Researcher: A cysteine on a helix sits within the site on this target, a Lactobacillaceae redox protein that regulates disulfide bond formation.

The target sequence is: MDEPKSGGGTNTGMNPVEMELCSLGTSLQETAARLAADQTFSYQKMTVNLEGDLDPAGFTGKDPNVRNGFQEIRLALDFETQATQAECEAFADRVEAACPMAQMLRHGVKVSVDKVEVV

The starting minibinder, of 94 residues, is: SLARVADFALRRQVGDPDAEDIEIEVSEDGRVATASIGFRASPDIWHTFMVYVTEDDDGNHTIQRFRVISDTGGDITVTITLEPLSEELKALIN

A model of the two together, with the target as the first chain:
């Protein structure tokens, strides 16, 4: 029943860019859980809301002045917690700073093609 | 089983206990179960819902819920929530 596919268990109607946002959100959730383990901040539930904008002109390659890929990604964190708003904001800053995927997206990372082979 | 938890939780999330197009996957070690379904909410809007139920090394369980909304204009919204299993859902594990 559950054979590996390209995209694995996340391919039920989601395209690659949706999967990118889900991956970022998952990384943020995992980072938050790791940081909360030291008990300096506590919450019952964290919801990560992500929005991403794509411009079809860049996405389809029809306008070279429009970047292919997300034009912007917006992040909102909602907490179910006894903590104050200020404490949640401070924790959210820590989460973003410690999240590998958020940092890769914010600063960029070099991607290169080292090999192309016909098999 | 974690698969029953994921299935039940997804049906509750979408409000359709009789949904027929749910896909369920379980990891080889049995520690992750995934349930998912997609549907068109309007001519320009479609939704994908996913639930992951995970067991950690200490036997603790969490549920991660995904709601993805896409439109033909290229906008994508993803909501991701992680929480411990409720007592109702824990009853489905065994």
């Amino acid at each position: 029943m559950d054979e590996p596919k390209s995209g694995g268990g996340t391919n039920t109607g989601m395209n690659p860019v949706e999967m990118e946002l889900c991956s970022l959100g998952t990384s943020l959730q995992e980072t938050a859980a790791r940081l909360a383990a030291d008990q300096t901040f506590s919450y019952q539930k964290m919801t990560v809301n992500l929005e991403g904008d794509l411009d079809p002109a860049g996405f389809t390659g029809k306008d070279p002045n429009v970047r292919n890929g997300f034009q912007e990604i917006r992040l909102a964190l909602d907490f179910e917690t006894q903590a104050t708003q200020a404490e949640c904001e401070a924790f959210a800053d820590r989460v973003e700073a410690a999240c590998p995927m958020a940092q890769m997206l914010r600063h960029g990372v070099k991607v290169s093609v080292d090999k192309v082979e016909v098999v | 089983s974690l698969a029953r938890v994921a299935d039940f939780a997804l049906r509750r999330q979408v409000g359709d206990p009789d949904a027929e197009d749910i896909e369920i996957e379980v990891s080889e070690d049995g520690r992750v179960a995934t349930a998912s379904i997609g549907f068109r909410a309007s001519p320009d809007i479609w939704h994908t819902f996913m639930v992951y139920v995970t067991e950690d090394d200490d036997g603790n369980h969490t549920i991660q819920r995904f709601r993805v909304i896409s439109d033909t204009g290229g906008d994508i919204t993803v909501t991701i929530t992680l929480e411990p299993l409720s007592e109702e859902l824990k009853a489905l594990i065994n």

Modeller: That minibinder is our first baseline. Every structure here, and every gain, loss or lack of change, is computed rather than measured.

Researcher: How would you characterise the impact of the binder edit T81N on the bound state?

Modeller: The bound state is predicted to be greatly destabilised. T81, on the binder's fifth strand, rests against target K45, and with asparagine there the binder cannot be placed reliably. Threonine's branched side chain favours a strand much more than asparagine does, which may explain the loss. T81 stays.

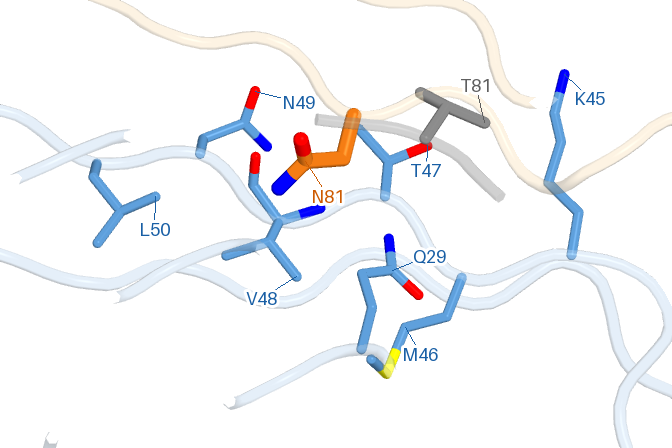
T81N laid onto the earlier pose, with the old side chain gray, the new one orange, and target residues including K45 and T47 blue. Dashes in these pictures mark polar contacts in a single prediction; the text goes by what most predictions agree on, which may be fewer bonds.

Researcher: Is the F66V design likely to gain or lose affinity?

Modeller: It is expected to lose a great deal. F66, on the binder's fourth strand, lies against that cysteine, target C22. With valine, no dependable bound arrangement emerges. I infer that it is too short to cover the helix as the aromatic ring does, so the baseline keeps F66.

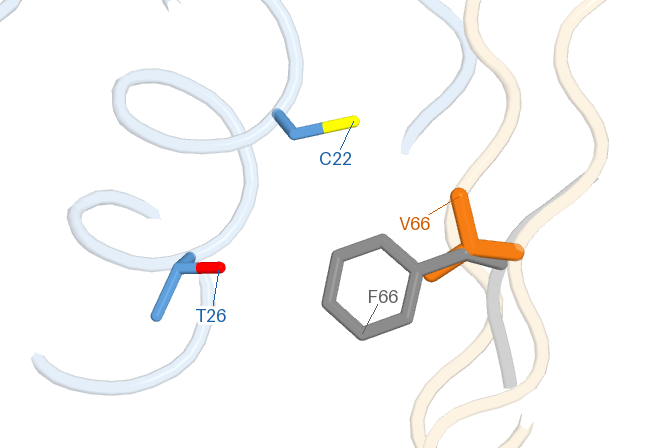
F66V laid onto the earlier pose, beside target C22 and T26.

Researcher: Is H47E together with T77M something I'd regret ordering, binding-wise?

Modeller: No, predicted binding improves. Binder position 47, on the third strand, has no lasting contact with the target as either residue. Position 77, on the fifth, leans on target E51 both before and after. The binder shifts its seating, but the contacts don't explain the gain, and neither edit can take the credit alone. Both enter the baseline.

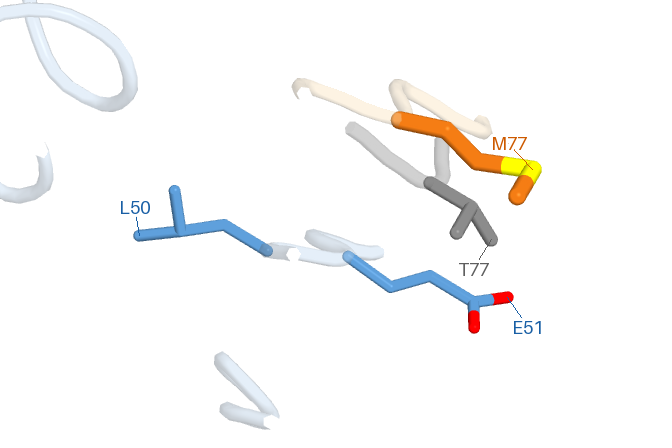
T77M beside target L50 and E51.

Researcher: Is D75R likely to be harmful to binding?

Modeller: No, it is predicted to be beneficial. D75, on the binder's fifth strand, holds a negative charge close to target D53. Arginine forms a salt bridge with that residue instead. It also sits near the positive target R74, but turning repulsion into attraction at D53 apparently outweighs that cost. R75 is carried forward.

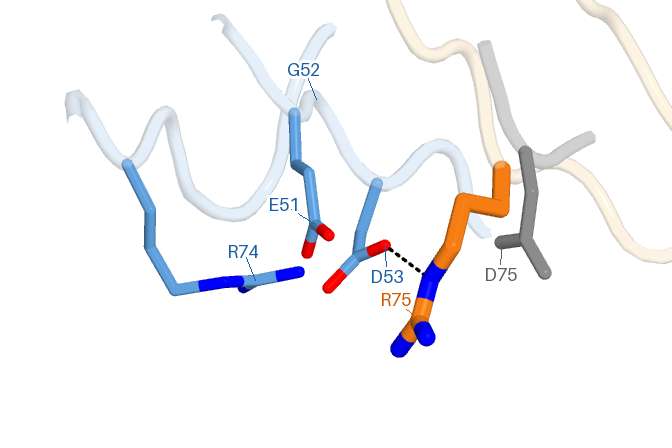
D75R with target E51, G52, D53 and R74.

Researcher: Is the M77S design a stronger binder than the baseline?

Modeller: No, it is modelled as equivalent. Methionine lies against target E51, while the small serine only grazes L50 and E51. Bulk at binder position 77 therefore seems to contribute little, another reason not to credit the earlier gain to methionine alone. The baseline retains M77.

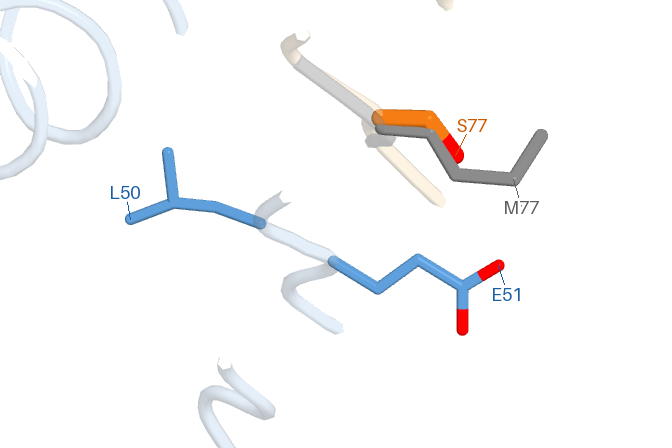
M77S next to target L50 and E51.

Researcher: What does V68N do to the bound state?

Modeller: It destabilises it in the predictions. V68, on the binder's fourth strand, nestles against target M14 and E18, and asparagine keeps only E18. A polar amide is probably a poor partner for the greasy methionine. Elsewhere, binder R75 gains a salt bridge to target E51 and binder I80 reaches target L50, without making up the loss. V68 stays.

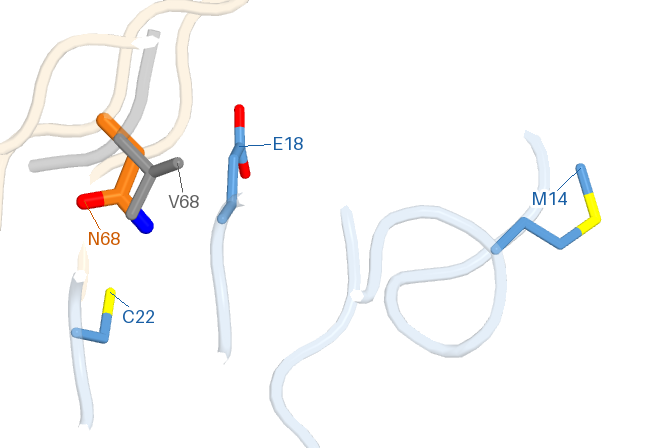
V68N among target M14, E18 and C22.

Researcher: Assess whether M77Q is likely to gain or lose affinity.

Modeller: Likely neither; computed affinity holds. Glutamine preserves the packing against target E51 and adds a hydrogen bond to it. Binder R75 also bridges to E51, and binder W46 meets target P4. The new polar contacts may merely replace ones with water, and the baseline is unchanged.

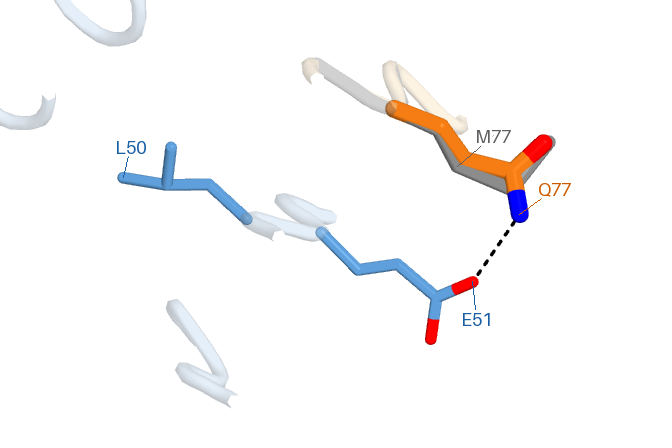
M77Q alongside target L50 and E51.

Researcher: Would I regret ordering F66S with I76R?

Modeller: Probably; predicted binding gets worse. Serine at binder position 66 gives up the contact with target C22. On the fifth strand, I76 fits against target V17, E18, L21 and F70. Arginine loses V17 and L21, although it reaches L54, forms a salt bridge with E18 and keeps the backbone hydrogen bond to G52. Binder R75 again pairs with target E51.

Lost nonpolar packing is a plausible cause, but I can't divide it between the edits. Nor do the contacts explain why the drop is smaller than for F66V, which has a different baseline. Neither edit is kept.

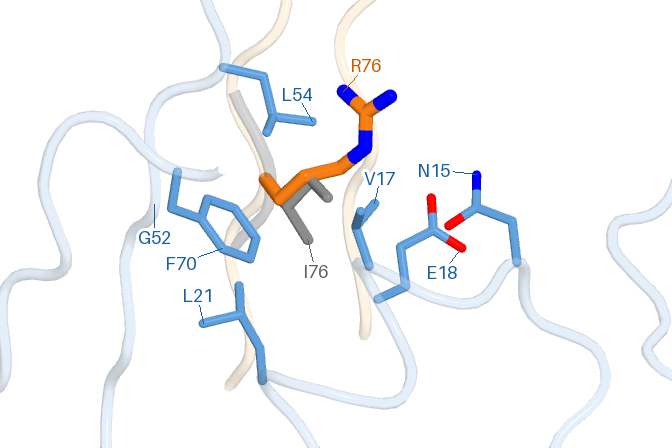
I76R amid target residues including V17, E18, L21, L54 and F70.

Researcher: Is S36T likely to hurt binding?

Modeller: No, it is expected to be neutral. On the binder's second strand, both serine and threonine rest on T12, in a target loop. The added methyl group finds no new partner, and S36 remains.

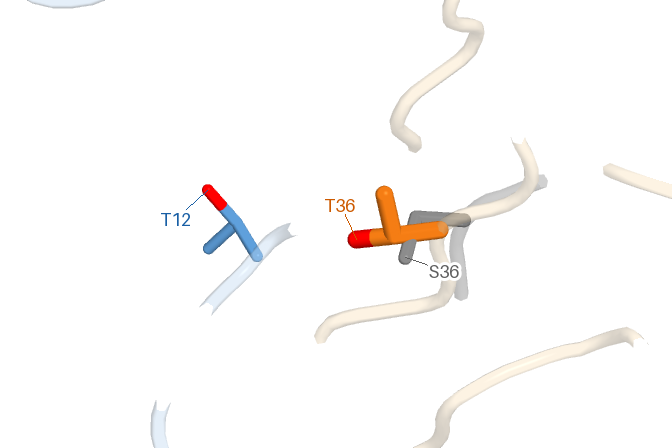
S36T beside target T12.

Researcher: Does the F39M design bind more strongly than the baseline?

Modeller: No, its predicted strength is about the same. Neither side chain at this second-strand position makes a persistent contact with the target in this comparison. Binder I80 picks up target L50, to no evident benefit. F39 is retained.

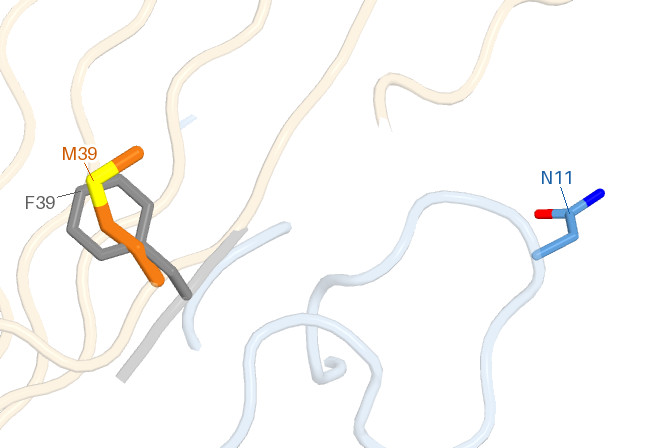
F39M with target N11.

Researcher: How would you describe the effect of I76V on the bound state?

Modeller: The modelled bound state is about as stable as before. Valine, one carbon smaller, loses target V17 but keeps E18, L21, F70 and the backbone bond to G52. That suggests a branched nonpolar residue serves this patch without having to reach V17. The baseline keeps I76.

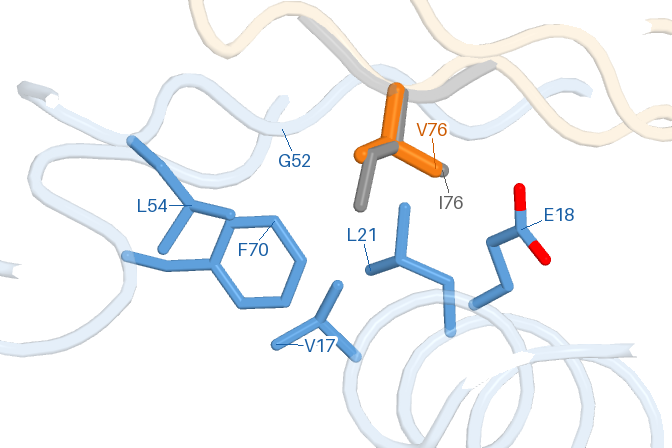
I76V among target residues including V17, E18, L21 and F70.

Researcher: Would you expect G38S to gain or lose affinity?

Modeller: Neither; affinity is predicted to hold. G38, on the binder's second strand, has no consistent target partner in the baseline, and serine merely brushes target T12 and G13. There seems to be room for a small side chain but little for it to grip. G38 stays.

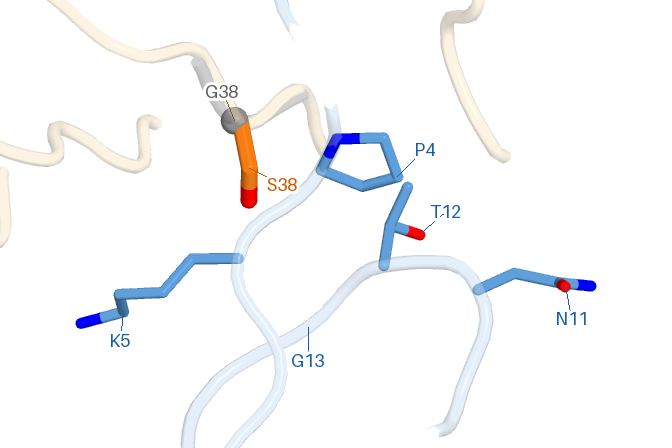
G38S with target P4, K5, N11, T12 and G13.

Researcher: Is M77E plus E83I an order I'd regret?

Modeller: Probably, as computed binding is worse. Both edits lie on the binder's fifth strand. E77 still touches target E51, but now sets one negative charge against another. Binder E83 has a glancing contact with target K45 that isoleucine lacks, and binder R65 ends up near that similarly charged lysine. Repulsion would fit the tolerance of uncharged serine and glutamine at 77, though E83I may share the blame. Neither is adopted.

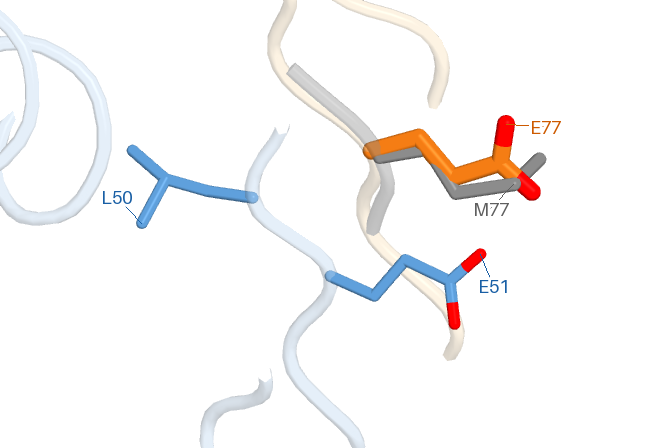
M77E beside target L50 and E51.

Researcher: Is R40Q likely to be harmful?

Modeller: No, the prediction is neutral. R40, on the binder's second strand, forms a salt bridge with target E3, and glutamine lets it go, while binder I80 gains contact with target L50. E3 lies in a loop near the start of the chain, where mobility may make a bridge worth little. R40 remains.

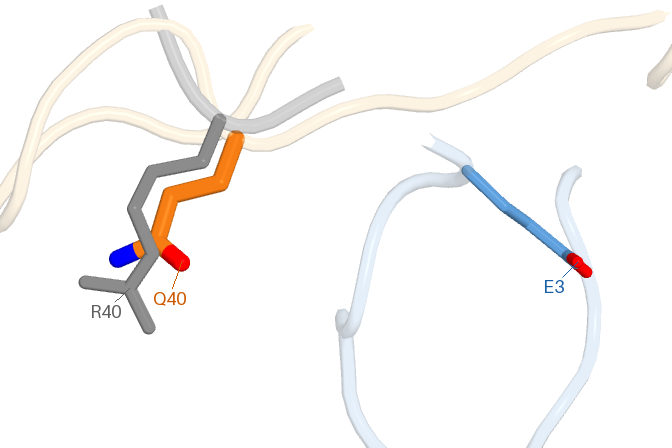
R40Q with target E3.

Researcher: Is the Y52R design a stronger binder than the baseline?

Modeller: Yes, it is predicted to be stronger. Y52, on the binder's third strand, has no sustained target contact, and arginine only skims target T26. More happens elsewhere: binder Q64 hydrogen-bonds to target Q29, binder I80 settles against that same glutamine, and binder L82 gains a backbone hydrogen bond with target M46. I infer an indirect benefit, with this end of the interface seating more closely. R52 joins the baseline.

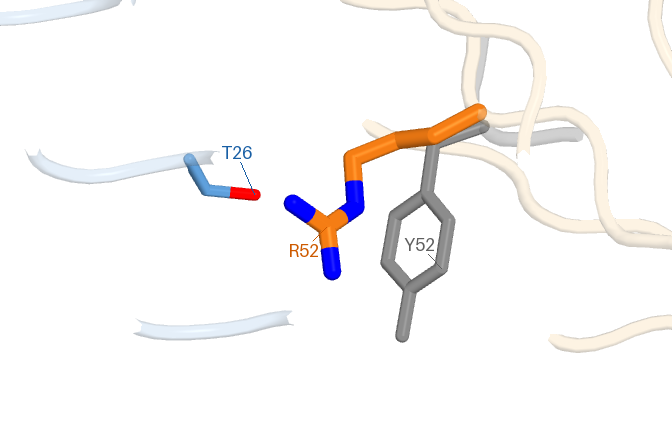
Y52R near target T26.

Researcher: What is the impact of S36V on the bound state?

Modeller: Its computed stability is essentially unaltered. In this baseline, binder S36 lightly touches target N11 and T12, whereas valine sits against T12. Threonine is neutral here too, so the position seems indifferent among these small side chains. S36 stays.

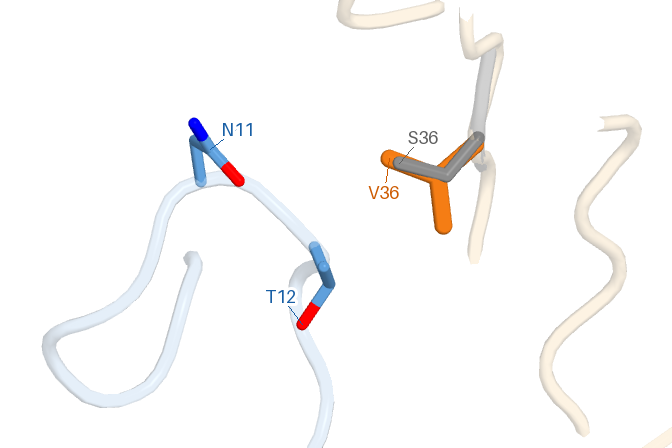
S36V beside target N11 and T12.

Researcher: Which design comes out best overall?

Modeller: The one carrying H47E, Y52R, D75R and T77M. It is predicted to bind far better than the start, and its interface is modelled with confidence.

Its sequence is: SLARVADFALRRQVGDPDAEDIEIEVSEDGRVATASIGFRASPDIWETFMVRVTEDDDGNHTIQRFRVISDTGGRIMVTITLEPLSEELKALIN

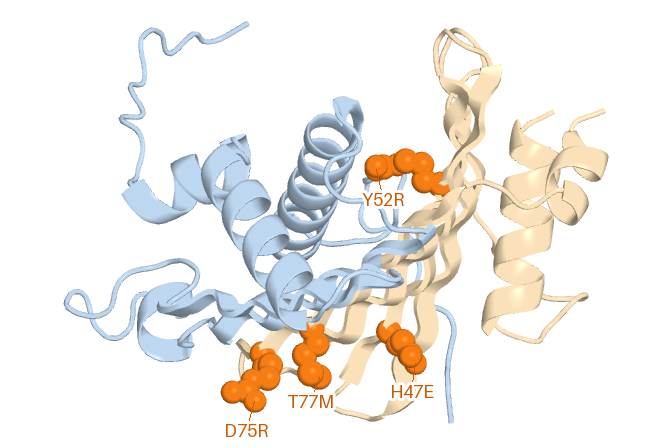
The whole final complex, with the target pale blue, the binder pale orange, and side chains that differ from the start as orange spheres.

Researcher: What does this target want from a binder?

Modeller: The predictions favour a binder strand that pairs with the target's own, through backbone bonds from binder positions 74, 76, 78, 80 and 82 to target L54, G52, L50, V48 and M46. Nonpolar side chains cover the neighbouring helix: isoleucine or valine at binder 76, along with V78 and I80, which are not varied here. Beside them, the favoured design has aromatic F66 against target C22 and nonpolar V68 against target M14.

The predictions also favour the binder's strand-forming T81, a positive residue at 75 facing target D53, and arginine at 52. Binder positions 36, 38, 39 and 40 tolerate the edits tried, and 77 accepts uncharged residues of different sizes. They argue against shrinking F66, placing asparagine at 68 or 81, and setting an acid opposite target D53. Less certainly, because those edits come paired with others, they also discourage arginine at binder 76 and an acid opposite target E51.